Biochemist: The target is UPF0250 protein PHACT_14415, from Gammaproteobacteria: MPATPEQQAPKIAFPCRYPVKVMGEAADGFEQDVLAIFQRHAPATSVDDMAARPSAKGNYLALTVTIEATGLEQLEALFADLKTLSAVKLVL

The starting binder is a nanobody: QLQLVESGGGLVQAGGSLRLSCTASGSADAMGWFRQGPGKEREFVAVITVSDGFTYYVDSVKGRFTISRDNAKNTLYLQMNSLKSEDTAVYYCAARTEGRSFFSYWGKGTRVTVSS

Folding the sequences together gives this model.
Amino acid sequence: MPATPEQQAPKIAFPCRYPVKVMGEAADGFEQDVLAIFQRHAPATSVDDMAARPSAKGNYLALTVTIEATGLEQLEALFADLKTLSAVKLVL
Amino acid sequence: QLQLVESGGGLVQAGGSLRLSCTASGSADAMGWFRQGPGKEREFVAVITVSDGFTYYVDSVKGRFTISRDNAKNTLYLQMNSLKSEDTAVYYCAARTEGRSFFSYWGKGTRVTVSS
Repeated sequence: MPATPEQQAPKIAFPCRYPVKVMGEAADGFEQDVLAIFQRHAPATSVDDMAARPSAKGNYLALTVTIEATGLEQLEALFADLKTLSAVKLVL
Repeated sequence: QLQLVESGGGLVQAGGSLRLSCTASGSADAMGWFRQGPGKEREFVAVITVSDGFTYYVDSVKGRFTISRDNAKNTLYLQMNSLKSEDTAVYYCAARTEGRSFFSYWGKGTRVTVSS
């Protein structure tokens, strides 16, 4: 029997520049912890690749870190590591 | 398999309001709205996490759009107020299941047209 079609996100063509968004609590060391994880998965990543935007009340921080994404396996591993940080609420 | 069905799109005058709905057939740990305007790439609009209700919005919709979820009905909402012509797009519901990093499940979209 043919496989049932699943609804699919638009496919990403790798390699590409991928702006990963990391949202979490504005805690001391949050940016540094996030950058270290990015450097483990995308070693060329530097602080210059990271843009930070605080929430309107300042209790959350949205980090955009743009990397050269090489495949879904890299992004899955990166997102999984980011989620281990207790301050992280969401990764996009 | 997680199925997502959007509704609530339509034609509305600038300054008006619409409420989009998205019913999910199973469990998700985050749900969100994305949109694709004419000739543009699909862009993030808003997201909500299921367990703790954390929300995040793209800057262009902050203060005008509200994402919410009725957990009992497994339904995601987007209340869109003060609509602008720039909000014209096909709006897609998207979901991520527990243990996954990406929004892998997508609805077919619902069209919103904002006329001046």

Where do they meet?

Structural biologist: Numbering each chain sequentially, the site spans the target's helical residues Leu72, Leu75, Glu76, Phe79 and Lys83, strand residues including Met23 and Lys89 through Leu92, and a loop near its N-terminus. The structures and the binding outcomes drawn from them are all computed, not measured. Each round mutates the template, meaning the best binder so far.

Biochemist: If Ser101Lys is the only difference, does binding stay the same?

Structural biologist: No, predicted binding increases, and this becomes the template. Serine rests against the target's Glu76 and Phe79. Lysine keeps Phe79, makes a backbone hydrogen bond to Glu76, and reaches target Leu92 and Tyr18, hydrogen-bonding to the latter. Its length probably helps, though the pose also shifts.

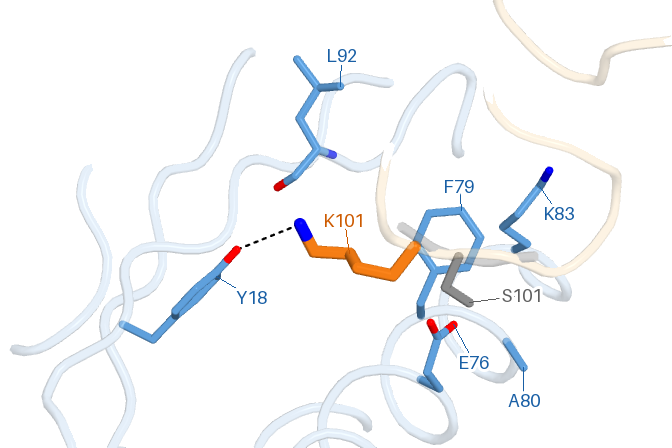
Ser101Lys, old side chain gray and new orange, with target residues including Tyr18, Phe79 and Leu92 in blue. Only one of the repeated predictions is pictured each time, with dashes for its possible hydrogen bonds; the discussion ignores those that don't recur across predictions.

Biochemist: Is Asp52Pro harmful or helpful?

Structural biologist: Very harmful, the prediction suggests. Aspartate only grazes target Lys89, and the variant cannot be placed reliably, so contacts don't explain it. Proline may distort the binder's loop.

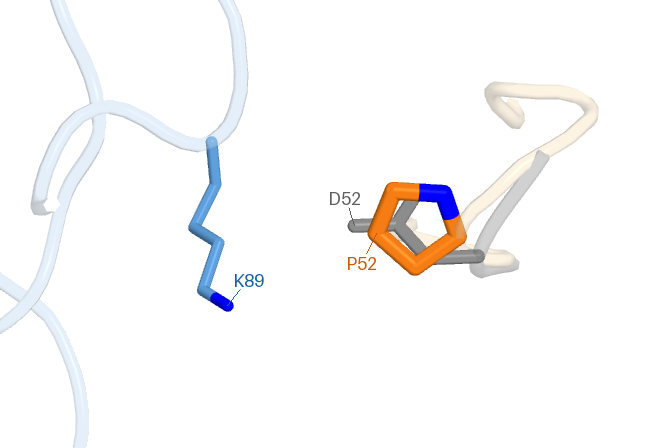
Asp52Pro, laid onto the template's pose, with target Lys89.

Biochemist: Would Phe103Tyr strengthen the grip?

Structural biologist: No, the modelled grip weakens sharply, leaving no dependable pose. Phenylalanine lies against target Leu92, and that greasy contact may not accommodate an added hydroxyl.

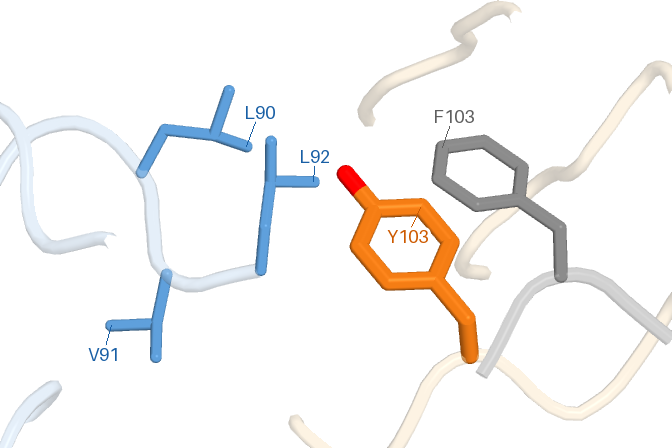
Phe103Tyr with target Leu90, Val91 and Leu92.

Biochemist: Do Asp29Trp, Tyr56His and Ser104Asp together compromise recognition?

Structural biologist: Yes, predicted recognition suffers badly. In the template, Asp29 forms a salt bridge with target Lys83, Tyr56 covers target Lys21, Met23, Tyr60 and Leu92, and Ser104 makes little contact. The variant has no trustworthy pose, and no single mutation can be blamed.

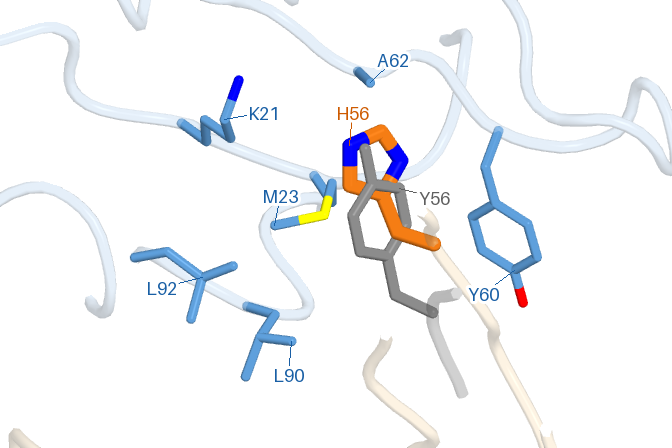
Tyr56His with target Lys21, Met23, Tyr60 and Leu92.

Biochemist: Does a variant with Tyr56Arg, Lys101Tyr and Tyr105Phe outperform the template?

Structural biologist: It does in the prediction, and all three carry forward. Tyr101 keeps lysine's packing partners, adds target Leu75 and Val91, and hydrogen-bonds to the backbone of target Leu92. Phe105 meets target Gln7, where tyrosine had no steady contact. Arg56 retains only Met23 of its target patch and sits near the target's like-charged Arg53, so the net gain may hide a cost.

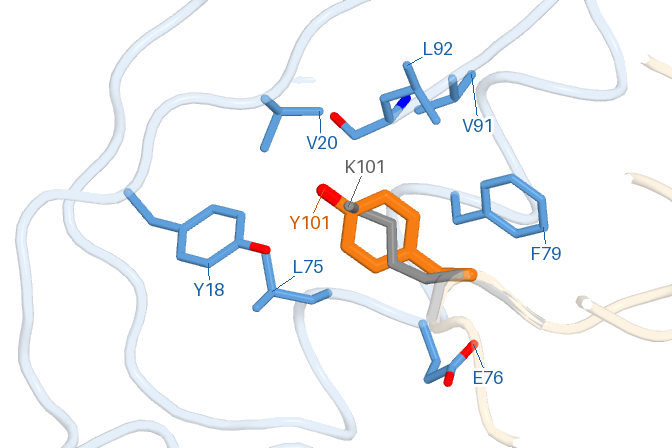
Lys101Tyr with target Tyr18, Leu75, Phe79, Val91 and Leu92.

Biochemist: Would Tyr101Pro make the binder better?

Structural biologist: Probably not; it looks far worse, with no reliable placement. Proline lacks both the aromatic ring and the backbone amide hydrogen, which plausibly costs the packing and the bond to target Glu76.

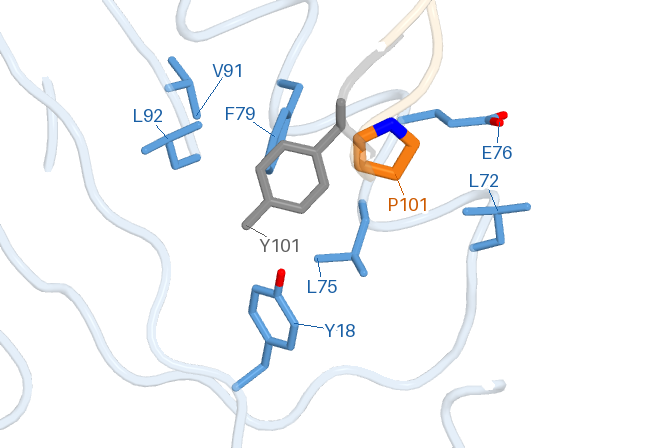
Tyr101Pro with target Tyr18, Glu76 and Phe79.

Biochemist: With Thr49Tyr, Tyr101Lys and Phe102Met, would binding remain the same?

Structural biologist: No, it is predicted to fall steeply. Template Thr49 just brushes target Lys89 and Leu90, while Phe102 nestles against target Pro10, Ile12, Leu72 and Leu75. Crowding at 49 or losing either ring could matter, but the new pose is too uncertain to say.

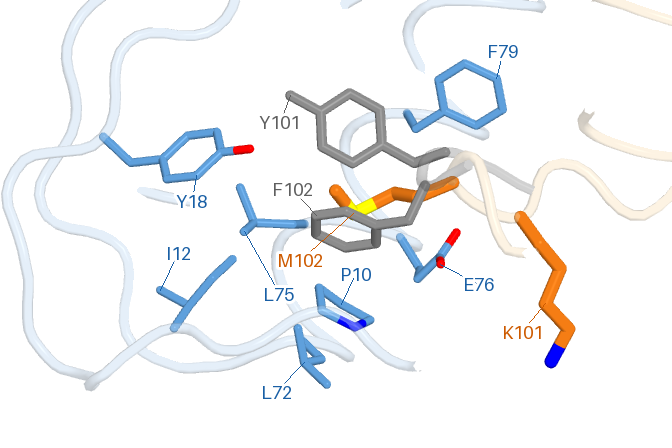
Tyr101Lys and Phe102Met on the template's pose, with target Pro10, Ile12, Leu75 and Phe79.

Biochemist: Is combining Tyr101Gly, Phe102Leu and Ser104Ala harmful or helpful?

Structural biologist: Very harmful, as modelled, and the pose shifts. Gly101 keeps only the backbone bond to target Glu76, Leu102 lets go of target Pro10, Ile12 and Leu72, and Ala104 lacks serine's backbone hydrogen bond with target Gln8. Their separate costs are unknown.

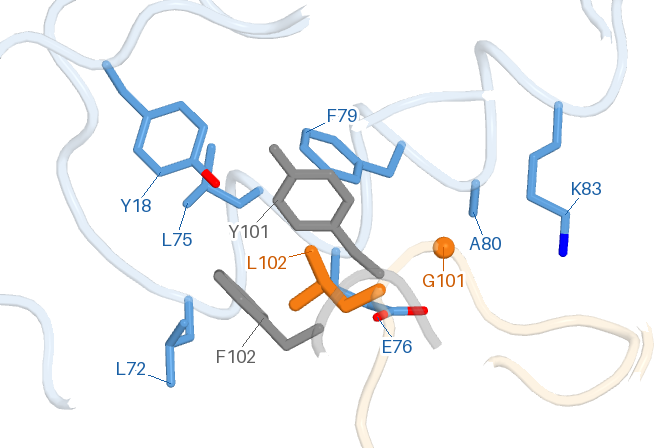
Tyr101Gly and Phe102Leu with target Leu75, Glu76 and Phe79.

Biochemist: Would Arg96Phe tighten the binder's hold?

Structural biologist: No, the expected hold is much weaker, and no convincing complex emerges. Arginine leans on target Phe79 and hydrogen-bonds to the backbone of target Val91. A phenyl ring cannot supply that bond, which may explain the loss.

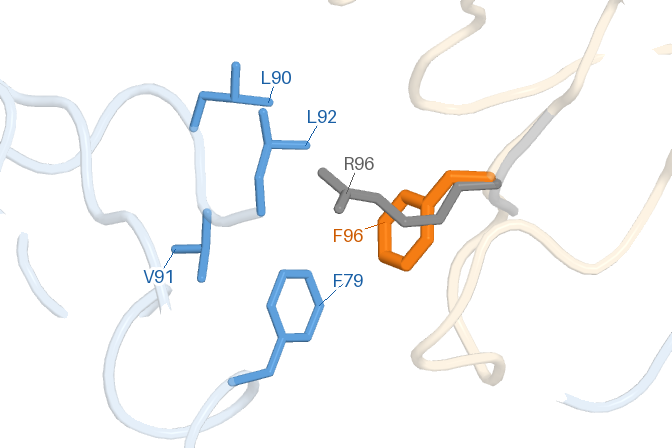
Arg96Phe on the template's pose, with target Phe79 and Val91.

Biochemist: Does Phe105Tyr compromise recognition?

Structural biologist: No, predicted recognition is about the same. Either ring touches target Gln7, so the hydroxyl seems unimportant. The template keeps Phe105.

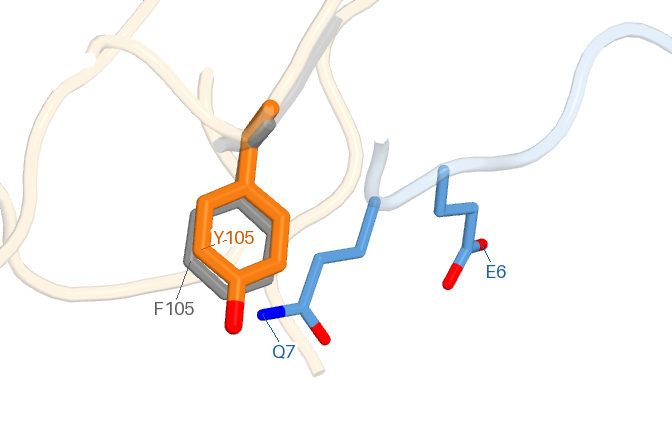
Phe105Tyr with target Glu6 and Gln7.

Biochemist: Is it fair to say that Phe54Lys, Arg96Lys and Phe103Leu together beat the template?

Structural biologist: No, the variant is predicted to underperform badly and has no clear pose. Template Phe54 sits against target Met23, Tyr60, Lys89 and Leu90. That ring, the one at 103 and arginine's guanidinium all go at once, so the cause is unresolved.

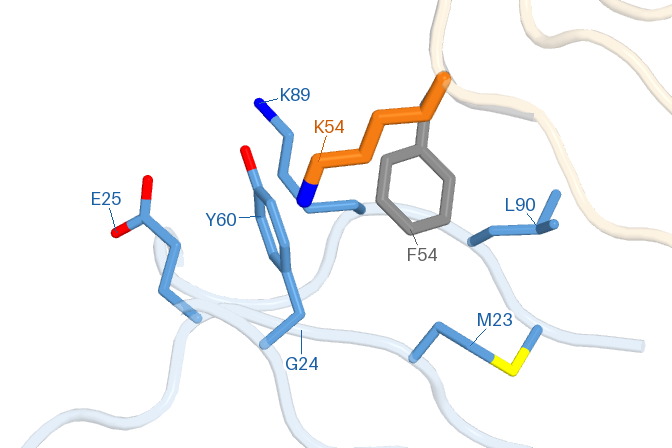
Phe54Lys on the template's pose, with target Met23, Tyr60, Lys89 and Leu90.

Biochemist: Would Arg56Tyr improve the binder?

Structural biologist: Probably, yes; it ranks better and becomes the template. Tyrosine regains target Lys21, Tyr60 and Leu92 alongside Met23 and removes a positive charge near target Arg53. That apparently outweighs losing the salt bridge from binder Asp52 to target Lys89.

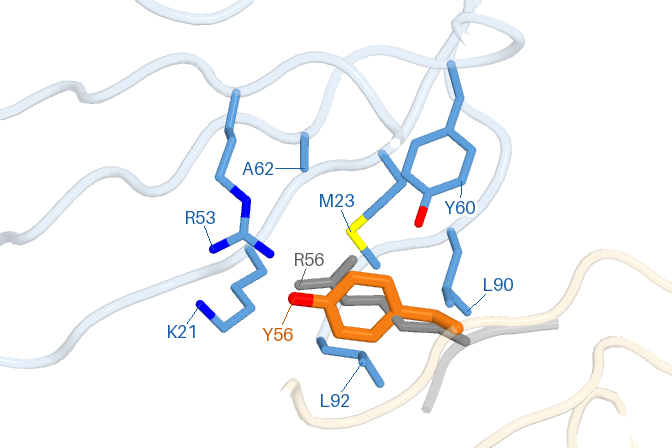
Arg56Tyr with target Lys21, Met23, Arg53, Tyr60 and Leu92.

Biochemist: If Tyr101Asn is the only change, is binding unaltered?

Structural biologist: No, computed binding drops greatly, and the pose moves. Asparagine touches target Phe79 and hydrogen-bonds to target Lys83, but seems too small and polar to replace tyrosine's broad packing.

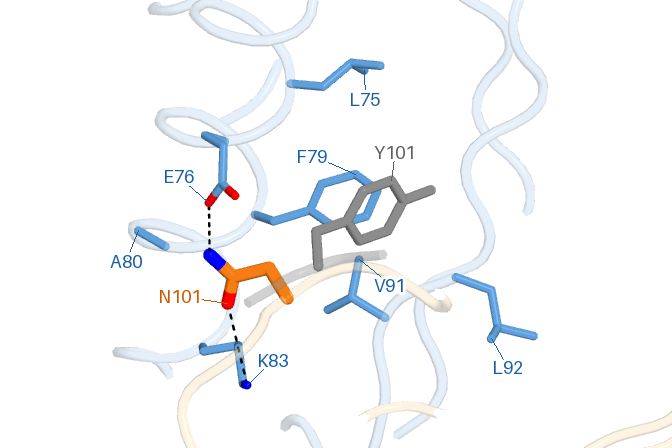
Tyr101Asn with target Phe79, Lys83 and Leu92.

Biochemist: Do Phe54Glu, Arg96Val and Tyr101Ile together hurt or help?

Structural biologist: They apparently hurt a great deal, leaving no credible predicted pose. The original side chains engage both the target's Met23 patch and its Phe79 and Val91, so several losses could contribute.

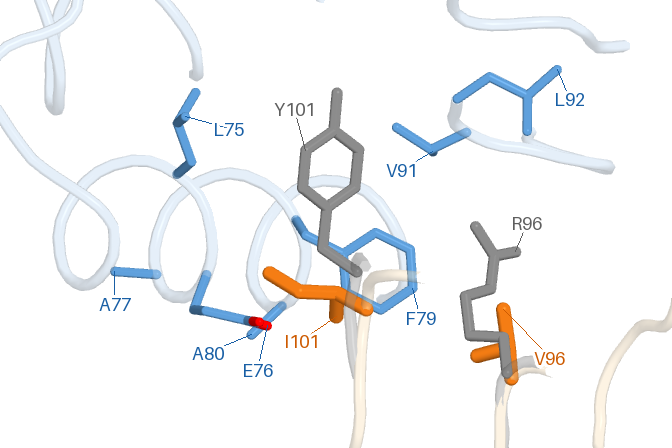
Tyr101Ile and Arg96Val on the template's pose, with target Phe79, Val91 and Leu92.

Biochemist: Would Tyr101Ile alone strengthen the grip?

Structural biologist: No, the predicted grip is far weaker. Isoleucine contacts the target helix at Leu75, Glu76 and Phe79 but misses the target's Tyr18, Val91 and Leu92. Being hydrophobic seems insufficient without the reach.

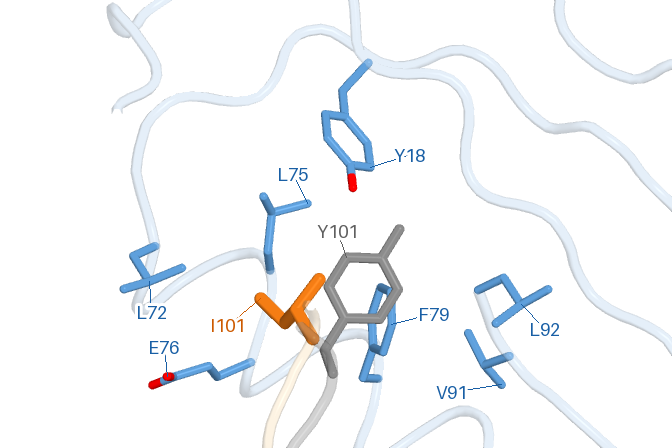
Tyr101Ile with target Tyr18, Leu75, Phe79 and Leu92.

Biochemist: Does Tyr56Ile impair recognition?

Structural biologist: Yes, modelled recognition declines, though less drastically. Isoleucine keeps target Met23 and Tyr60 but trades Lys21 and Leu92 for Leu90. A broad ring probably covers this surface better.

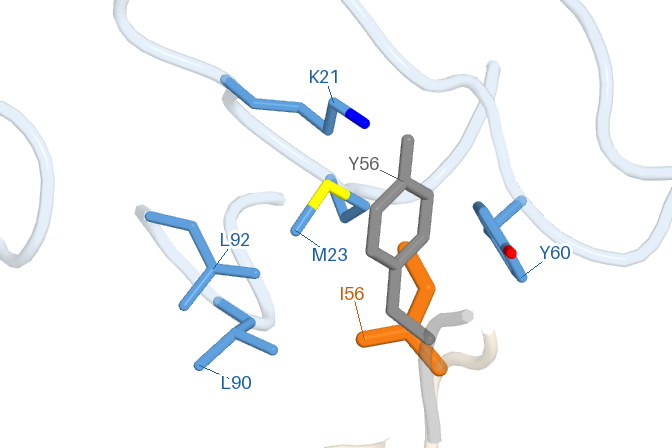
Tyr56Ile with target Lys21, Met23, Tyr60, Leu90 and Leu92.

Biochemist: Does Phe54Leu outperform the template?

Structural biologist: No, its predicted binding falls far short. Leucine retains target Tyr60, Lys89 and Leu90 but loses Met23, while binder Tyr56 comes away from target Tyr60. The ring at 54 may also support its neighbour.

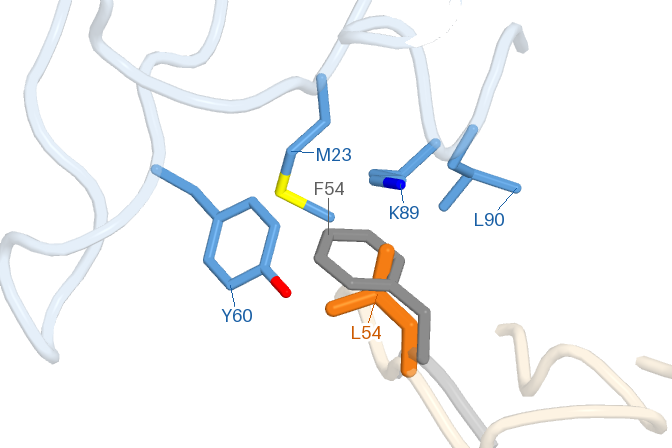
Phe54Leu with target Met23, Tyr60, Lys89 and Leu90.

Biochemist: Would Phe54Gln make a better binder?

Structural biologist: Probably not; it looks much worse, and its placement is uncertain. A flexible polar amide is presumably a poor substitute for a ring against target Met23 and Tyr60.

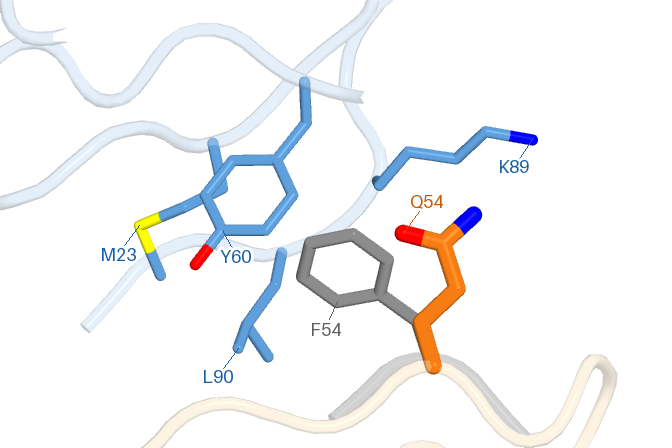
Phe54Gln on the template's pose, with target Met23 and Tyr60.

Biochemist: With only Ser104Thr changed, would binding stay the same?

Structural biologist: Yes, predicted binding is about level, so the template keeps serine. Both residues form a backbone-to-backbone hydrogen bond with target Gln8, and threonine's extra packing there brings no clear benefit.

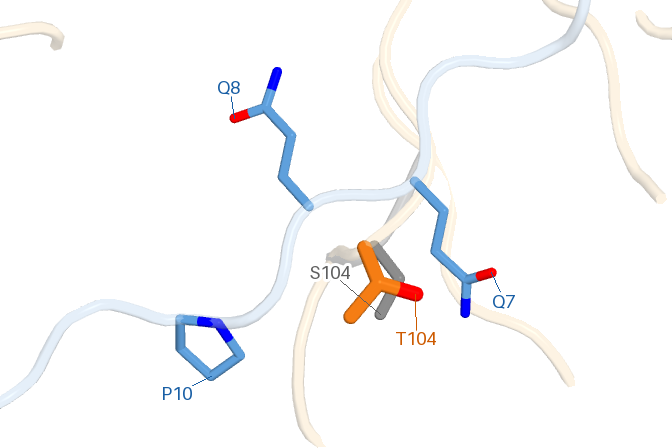
Ser104Thr with target Gln7, Gln8 and Pro10.

Biochemist: Which design ranks highest overall?

Structural biologist: The template from round twelve, which differs from the start by Ser101Tyr and Tyr105Phe and has a confidently predicted interface. It is expected to bind far better than the start: QLQLVESGGGLVQAGGSLRLSCTASGSADAMGWFRQGPGKEREFVAVITVSDGFTYYVDSVKGRFTISRDNAKNTLYLQMNSLKSEDTAVYYCAARTEGRYFFSFWGKGTRVTVSS

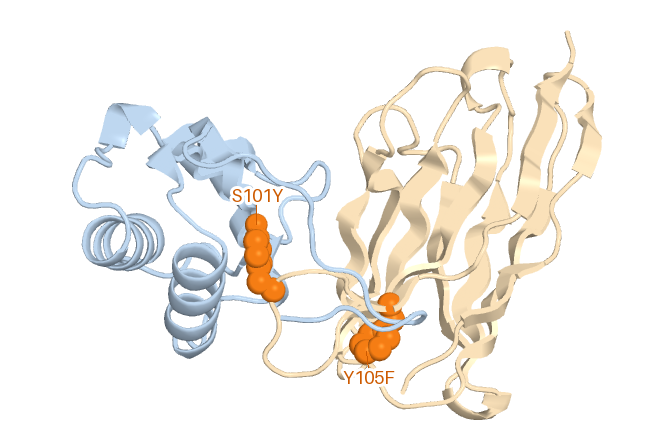
The final complex, target pale blue and binder pale orange, with Ser101Tyr and Tyr105Phe as orange spheres.

Biochemist: So what does this target want from a binder?

Structural biologist: The predictions favor aromatic side chains that span its helix and strands. At binder position 101, that means tyrosine, reaching from target Leu75 and Phe79 to Tyr18 and the Leu92 backbone. They favor binder Phe54 and Tyr56 over target Met23 and Tyr60, Phe103 against target Leu92, and Arg96 bonding to the backbone of target Val91. Binder Phe102 also packs broadly, though it is never changed alone.

Binder position 104 tolerates serine or threonine, and 105 phenylalanine or tyrosine. The predictions disfavor proline at 52 or 101, smaller nonaromatic replacements at 54, 56 or 101, a hydroxyl on the ring at 103, and arginine at 56 beside the target's Arg53.